# Side-chain changes in a nanobody designed against a PadR domain

The target is a transcription regulator PadR N-terminal domain-containing protein from Bacillota.

Target sequence: MGGKSRGPLTEPMFYVLMAFLHGEMCGIDVAAFVEKKTRGRVKLGPGTLYTLLNKFQDEALIEEIDVEGRKRTYRLTAKGREAYEEELERLRACLRDAEEEEVL

Starting nanobody (the binder), numbered sequentially rather than by an antibody scheme: QVQLQESGGGLVQAGGSLRLSCAASGSISEFQFIGWYRQAPGKLRELVAAIIKNFDTEYADSVKGRFTISRDNAKNTVYLQMNSLKAEDTAVYYCNANSVDENEIYEYWGQGTQVTVSS

In silico complex, binder last:
């Protein structure tokens, strides 16, 4: 068996990675970005948010950085950017497939 | 399927102390997040204290120095020691735990225990 691609990200996971495209963020910044970006459709409570951040840190998609005066600040790694871009391409493929059904 | 059961709430005078317990029906060592929330009447539920990745603890600014979260993995129990209680600490306190398996997040909530602080 050759290498496996990462499976689909959940919608919250996708938006959390998207937040980090804008630079380093702490959890409050991420939650605010996701709520604003999705116009309230996706809301992250503290438990869900920290669970995702821990998962992404464990998977090396984000890394904690030491910013004076800011606690628990993270940035996107190269692996995290690749995960985001892979999911984006998957979504584009799904959309293309669906649009083909509408022409038929 | 993990079930959470809170206990230890009650009526206490301002300045007093209470210890809340949250007993889990299964192992708590695997949770990514385990914590306590509270909700006063007419207010949104807010995070009070949490253990994150077993070593990280977080506290709301309003309770720092007064509340301590801890756990006993052998008893599958999480505790909230509440000291120097104030009237504004009056609320229903909820235990919450989250785990993740692959990409699925599992949330578990207790039914809550009332804490009432008389001034």
């Amino acid at each position: 068996m050759g290498g496996k691609s990462r499976g689909p990200l959940t919608e919250p996971m996708f938006y959390v990675l998207m937040a980090f495209l804008h630079g380093e963020m702490c959890g409050i910044d991420v939650a605010a970005f996701v709520e604003k970006k999705t116009r309230g459709r996706v809301k992250l409570g503290p438990g869900t948010l920290y669970t995702l951040l821990n998962k992404f840190q464990d998977e090396a998609l984000i890394e904690e950085i030491d910013v004076e005066g800011r606690k628990r600040t993270y940035r996107l790694t190269a692996k995290g950017r690749e995960a985001y871009e892979e999911e984006l391409e998957r979504l584009r493929a799904c959309l293309r497939d669906a649009e083909e059904e509408e022409v038929l | 399927q993990v079930q959470l059961q809170e206990s230890g709430g009650g009526l206490v005078q301002a300045g007093g102390s209470l210890r809340l317990s949250c007993a889990a029906s299964g192992s708590i060592s695997e949770f990514q997040f385990i914590g306590w929330y509270r909700q006063a009447p007419g207010k949104l539920r807010e995070l009070v204290a949490a253990i994150i990745k077993n070593f990280d603890t977080e506290y709301a600014d309003s309770v720092k120095g007064r509340f301590t979260i801890s756990r006993d993995n052998a008893k599958n129990t999480v505790y909230l020691q509440m000291n120097s209680l104030k009237a504004e600490d009056t609320a229903v306190y909820y235990c919450n735990a989250n785990s993740v398996d692959e990409n699925e997040i599992y949330e578990y909530w207790g039914q809550g225990t009332q804490v009432t602080v008389s001034s």

All structures and effects described here come from computation, not from experiment.

## 1. Phe33Leu, Asp56Trp and Glu102Asp

In the binder, Phe33 of CDR1 rests against target Pro46, Gly47 and Tyr50, Asp56 of CDR2 forms a salt bridge with target Arg72, and the Glu102 backbone in CDR3 hydrogen-bonds to target Lys55. Changing all three is predicted to weaken binding greatly, and no reliable complex emerges. Losing a flat ring or a charge pair could be responsible, but the effects cannot be separated.

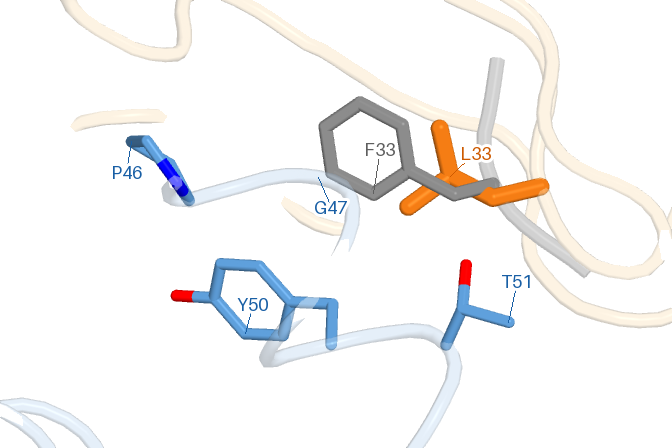
Phe33Leu near target Pro46, Gly47, Tyr50 and Thr51, with the old side chain gray, the new one orange and target residues blue. The close-ups each come from a single predicted structure, whose polar contacts are dashed; the text goes by what most predictions agree on, which may be fewer bonds.

## 2. Thr57Asn and Glu58Phe

In CDR2, Thr57 has no lasting target contact and Glu58 only grazes target Arg72. The pair of changes is predicted to strengthen binding and gives a new running best. Neither new residue engages the target steadily. Binder Phe55 gains contact with target Tyr50, while hydrogen bonds from binder Tyr37 to target Gly47 and from binder Glu107 to target Thr48 disappear. The benefit may be indirect, through a shift of the loop.

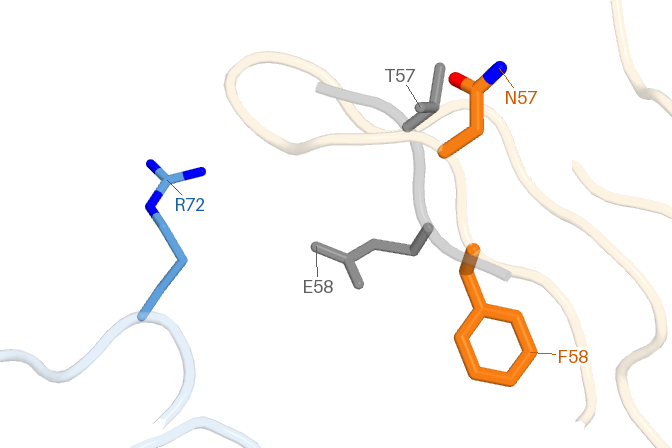
Glu58Phe and Thr57Asn, shown with target Arg72.

## 3. Asn103Ile

Asn103 of CDR3 lies against target Met13 and hydrogen-bonds to target Lys55 and the Pro8 backbone. Isoleucine is predicted to leave binding about the same and is not kept. It merely brushes target Thr10, Met13 and Lys55, while the binder's Asp101 backbone picks up a hydrogen bond to that lysine. The asparagine's bonds appear dispensable or easily replaced.

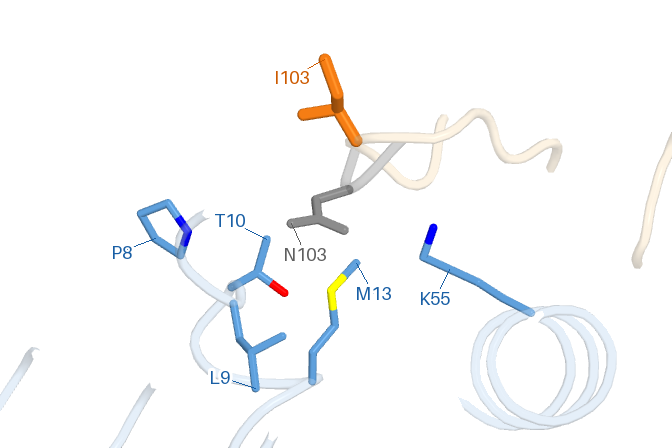
Asn103Ile among target Pro8, Leu9, Thr10, Met13 and Lys55.

## 4. Asn54Asp and Phe55Leu

Binder Asn54 hydrogen-bonds to the target's own Asn54 and, through a backbone bond, to its Arg72. Next to it in CDR2, Phe55 touches target Tyr50, Arg72 and Tyr74. Predicted binding hardly moves, so the running best stands. Leucine retains only Arg72, and the aspartate sits near the like charge of target Asp58. New contacts may compensate: binder Lys53 leans on target Asn54, and binder Glu107 regains its bond to target Thr48.

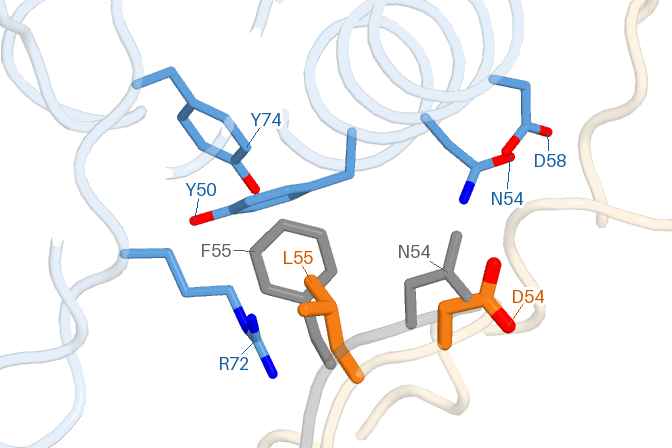
Phe55Leu and Asn54Asp with target Tyr50, Asn54, Asp58, Arg72 and Tyr74.

## 5. Phe55Tyr

This step adds a hydroxyl to the binder ring that meets target Tyr50, Arg72 and Tyr74. The change is predicted to strengthen binding and is carried forward. Tyr55 still lies against Tyr50 and Arg72 and now hydrogen-bonds to Tyr74 on a target strand. The likely advantage is a polar link gained while most of the aromatic packing survives.

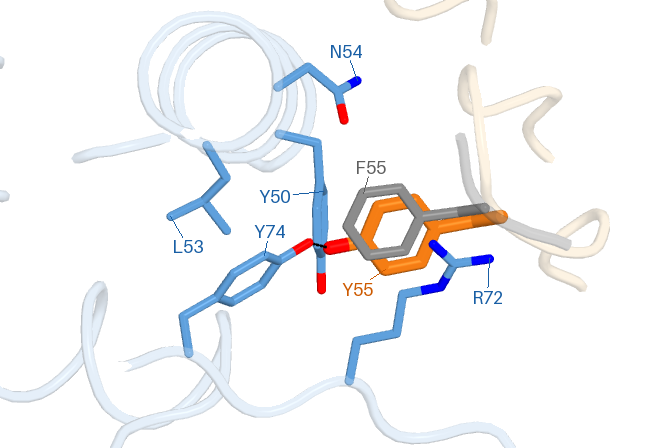
Phe55Tyr with target Tyr50, Leu53, Asn54, Arg72 and Tyr74.

## 6. Phe33Leu, Asn98Ile and Glu107Asn

Binder Phe33 covers target Pro46 and Gly47. In CDR3, Asn98 touches that glycine and hydrogen-bonds to its backbone, while Glu107 skims target Thr48. Together the changes are predicted to weaken binding sharply, leaving no trustworthy binding mode. Two of them alter the surface facing Gly47, and isoleucine has no side-chain group for hydrogen bonding, so disruption of this patch is a plausible cause.

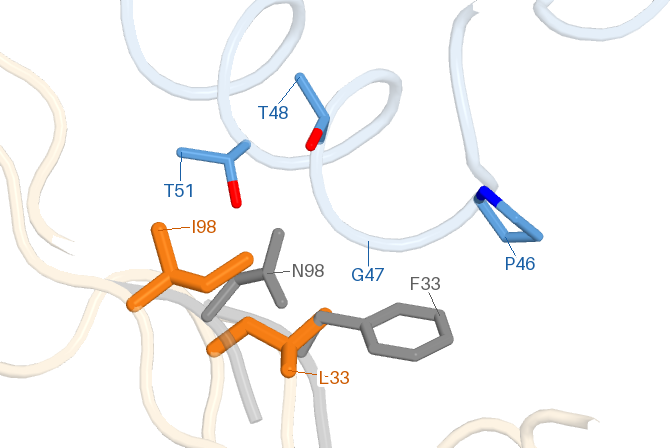
Asn98Ile and Phe33Leu with target Pro46, Gly47, Thr48 and Thr51.

## 7. Gln32Tyr and Phe33Glu

These CDR1 neighbours face a target helix, with Gln32 against Thr51 and Phe33 against Pro46 and Gly47. A large loss of binding is predicted, and the nanobody cannot be placed with confidence. A carboxylate probably suits the nonpolar proline and glycine surface poorly, although this step does not distinguish its effect from the tyrosine's.

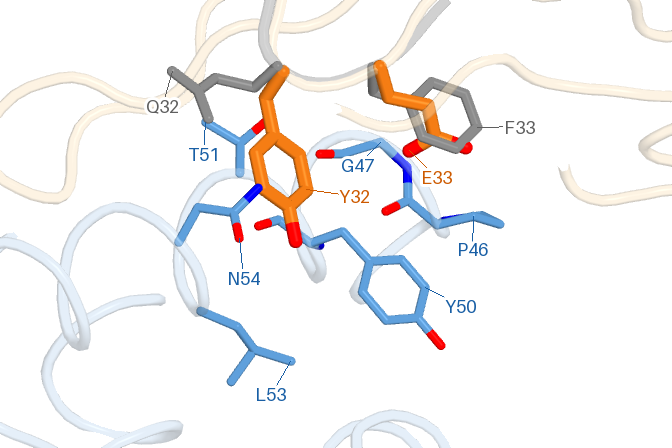
Phe33Glu and Gln32Tyr, laid onto the earlier design's pose, with target Pro46, Gly47, Tyr50, Thr51, Leu53 and Asn54.

## 8. Val100Ala

Val100 of CDR3 sits against target Thr51. Trimming it is predicted to make little difference to binding, and valine stays. Alanine only grazes target Thr51 and Lys55, and binder Asn103 loses its contacts. Meanwhile, binder Lys53 forms a salt bridge with target Asp58, and the binder's Asp101 backbone bonds to Lys55. These gains and losses may roughly cancel.

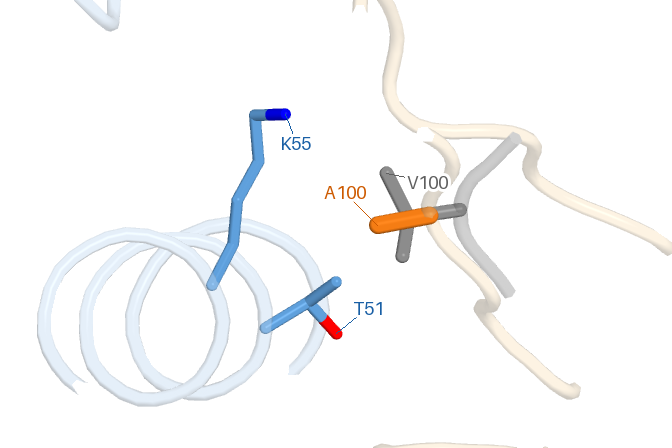
Val100Ala beside target Thr51 and Lys55.

## 9. Phe33His, Tyr55Asp and Glu102Asp

Binder Phe33 contacts target Pro46 and Gly47, Tyr55 engages target Tyr50, Arg72 and Tyr74, and the Glu102 backbone bonds to target Lys55. This combination is predicted to weaken binding severely and yields no dependable complex. Two large rings give way to smaller, more polar groups, which may strip packing from both CDR1 and CDR2.

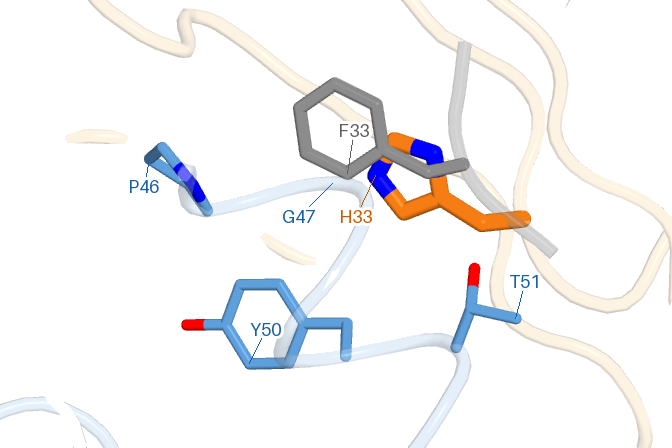
Phe33His with target Pro46, Gly47, Tyr50 and Thr51.

## 10. Gln32Gly, Tyr55Phe and Asn103Gly

Binder Gln32 touches target Thr51, Tyr55 meets target Tyr50, Arg72 and Tyr74, and Asn103 reaches target Pro8, Met13 and Lys55. The variant is predicted to bind far more weakly. Both glycines make only glancing contact, and Phe55 keeps its packing but lacks the bond to Tyr74. Binder Val100 shifts from Thr51 to Lys55, displacing or accompanying the loss of the Glu102 backbone bond there. Removing the hydroxyl reverses step 5 and probably contributes, while the glycines may also loosen their loops.

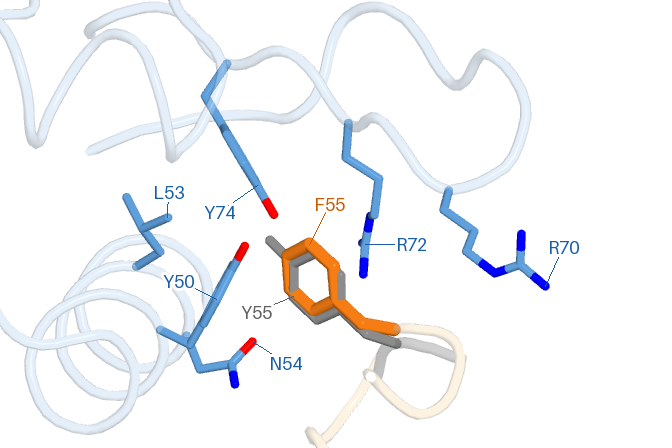
Tyr55Phe with target Tyr50, Leu53, Asn54, Arg70, Arg72 and Tyr74.

## 11. Gln32Tyr, Val100Ala and Ile105Leu

Binder Gln32 and Val100 both touch target Thr51, and Ile105 of CDR3 touches Thr51 and Leu52. The three changes are predicted to strengthen binding, and all enter the running best.

Tyr32 extends along the target helix over Thr51, Asn54 and Lys55 and hydrogen-bonds to Asp58. Ala100 meets target Lys55, and Leu105 lies against the hydrophobic target residues Met13 and Leu52. Binder Lys53 engages target Asn54 and Asp58, and the binder's Asn57 backbone bonds to target Arg70, though binder Asn103 loses its contacts. Val100Ala alone made little difference, so the gain may come from the tyrosine, the leucine or the combination. That Tyr32 fits here also casts suspicion on Glu33 in step 7.

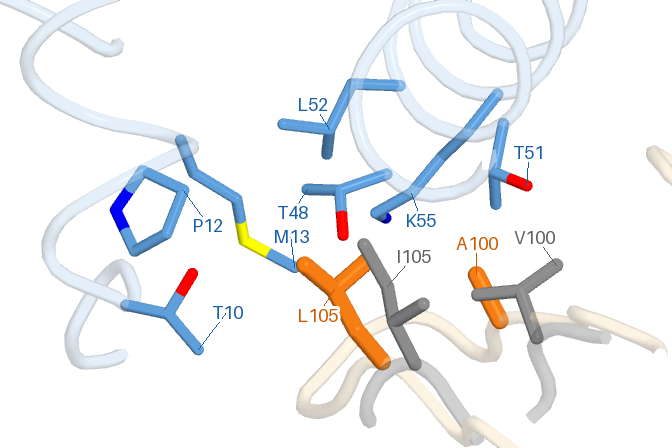
Ile105Leu and Val100Ala with target Thr10, Pro12, Met13, Thr48, Thr51, Leu52 and Lys55.

## 12. Asn98Thr

Binder Asn98 now simply rests against target Gly47. Threonine is predicted to weaken binding and is dropped. It keeps Gly47 and adds target Thr51, so the contacts do not explain the loss. Threonine and the isoleucine of step 6 both branch close to the backbone, a shape that may fit poorly here.

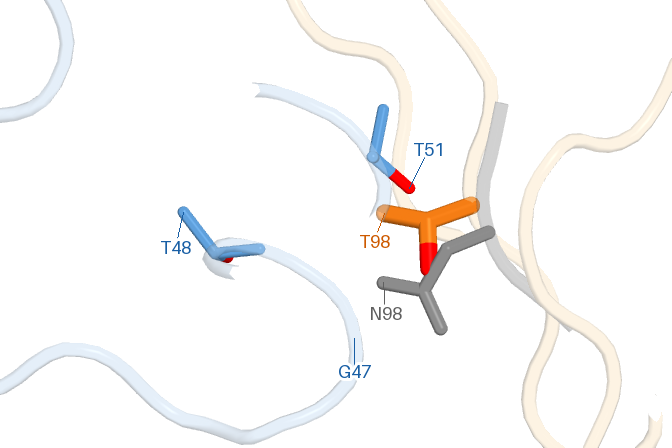
Asn98Thr with target Gly47, Thr48 and Thr51.

## 13. Lys53Glu

Lys53 of CDR2 lies against target Asn54, makes a backbone hydrogen bond with it, and forms a salt bridge with target Asp58. Reversing the charge leaves predicted binding essentially unchanged, and lysine is retained. Glutamate preserves both interactions with Asn54 while bringing a like charge near Asp58. The salt bridge seems to contribute little, perhaps because water screens it.

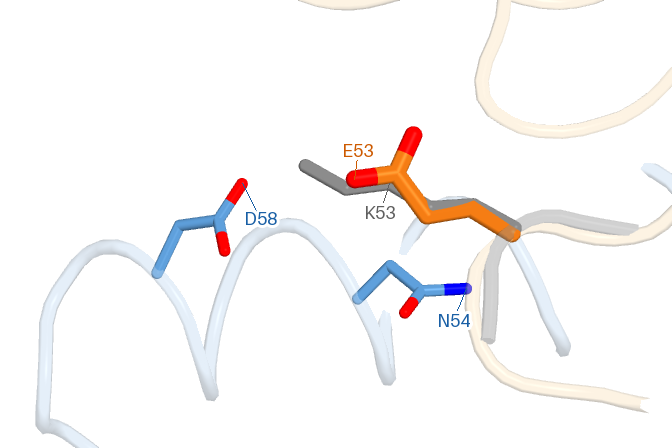
Lys53Glu beside target Asn54 and Asp58.

## 14. Tyr32Gly

Binder Tyr32 spans target Thr51, Asn54 and Lys55 and hydrogen-bonds to Asp58. Removing its side chain is predicted to weaken binding greatly. Glycine retains only a faint contact with target Asn54, and binder Ala100 no longer meets Lys55. This single change suggests that the tyrosine's coverage of the helix is important, although added loop flexibility may also play a part.

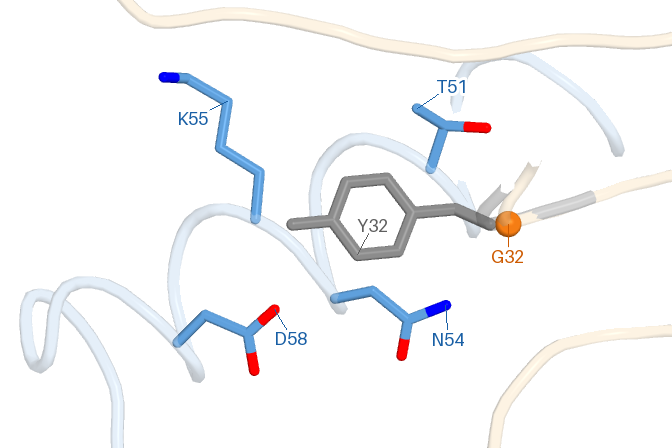
Tyr32Gly with target Thr51, Asn54, Lys55 and Asp58.

## 15. Lys53Gly, Phe58Tyr and Leu105Phe

Binder Lys53 engages target Asn54 and Asp58, Phe58 brushes target Arg70, and Leu105 sits against target Met13 and Leu52. Predicted binding falls steeply, and no credible arrangement of the two chains is found. Phenylalanine may be too bulky for the leucine's site, or glycine may unsettle CDR2, but no change is tested separately.

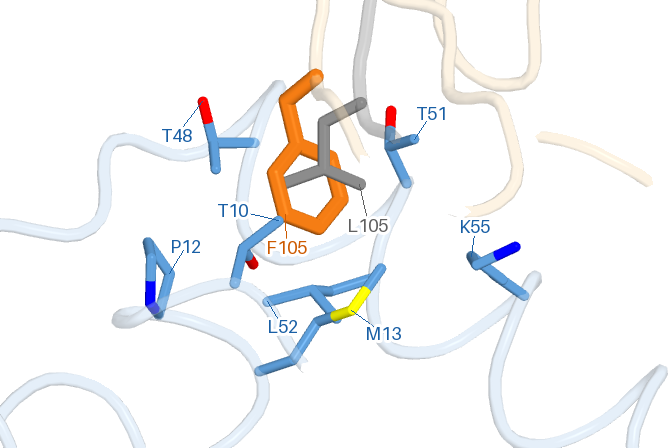
Leu105Phe with target Thr10, Pro12, Met13, Thr48, Thr51, Leu52 and Lys55.

## 16. Ile34Leu, Ser99Tyr and Glu102Asp

Binder Ile34 in CDR1 has no persistent target contact. In CDR3, Ser99 grazes target Thr51 and the Glu102 backbone bonds to target Lys55. Binding is predicted to stay about level, and the changes are not adopted. Each new residue behaves like its predecessor, though binder Asp101 loses its backbone bond to Lys55. A backbone bond need not depend on side-chain length, and the tolerance of Asp102 suggests that other changes drove the losses in steps 1 and 9.

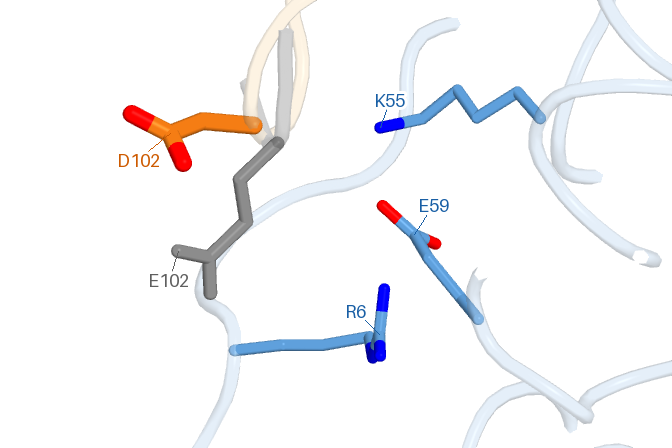
Glu102Asp with target Arg6, Lys55 and Glu59.

## The resulting design

The best design overall comes from step 11 and carries Gln32Tyr, Phe55Tyr, Thr57Asn, Glu58Phe, Val100Ala and Ile105Leu. It is predicted to bind far more strongly than the starting nanobody, and its interface is modelled with confidence.

Final sequence: QVQLQESGGGLVQAGGSLRLSCAASGSISEFYFIGWYRQAPGKLRELVAAIIKNYDNFYADSVKGRFTISRDNAKNTVYLQMNSLKAEDTAVYYCNANSADENELYEYWGQGTQVTVSS

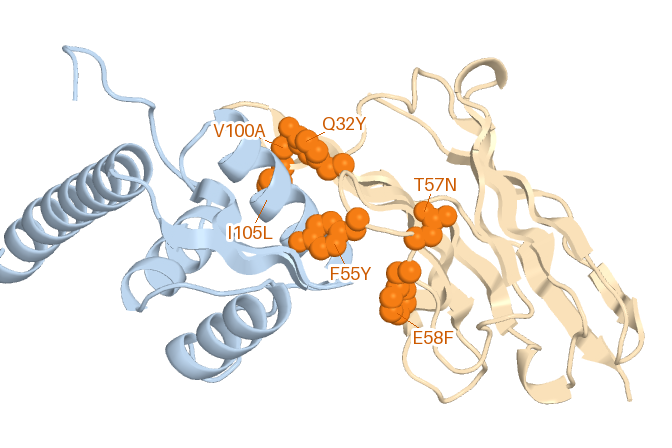
The final complex, with the target pale blue, the binder pale orange and the side chains that differ from the start as orange spheres.

## What the target wants from a binder

The predictions favor aromatic coverage of the target helix from Pro46 to Asp58, with hydroxyl groups where a polar partner is within reach. Single changes support tyrosine over glycine at binder position 32, where it bonds to target Asp58, and tyrosine over phenylalanine at position 55, where it bonds to target Tyr74. Binder Phe33 appears to suit target Pro46 and Gly47: every variant replacing it loses a reliable complex, although each also carries other changes.

In CDR3, the predictions favor asparagine over threonine at position 98, facing target Gly47. Leucine at 105 fits against target Met13 and Leu52, with alanine at 100 accommodated beside target Lys55. Backbone hydrogen bonds from CDR2 to target Asn54, Arg70 and Arg72, and from CDR3 to target Lys55, complete the interface. The charge at binder position 53 and the side chain at 103 seem to matter less.

The changes to avoid are glycine at binder position 32 and threonine at 98. On the weaker evidence of combined changes, so are smaller or polar residues at 33, aspartate at 55, isoleucine at 98, and glycine at 53 together with phenylalanine at 105.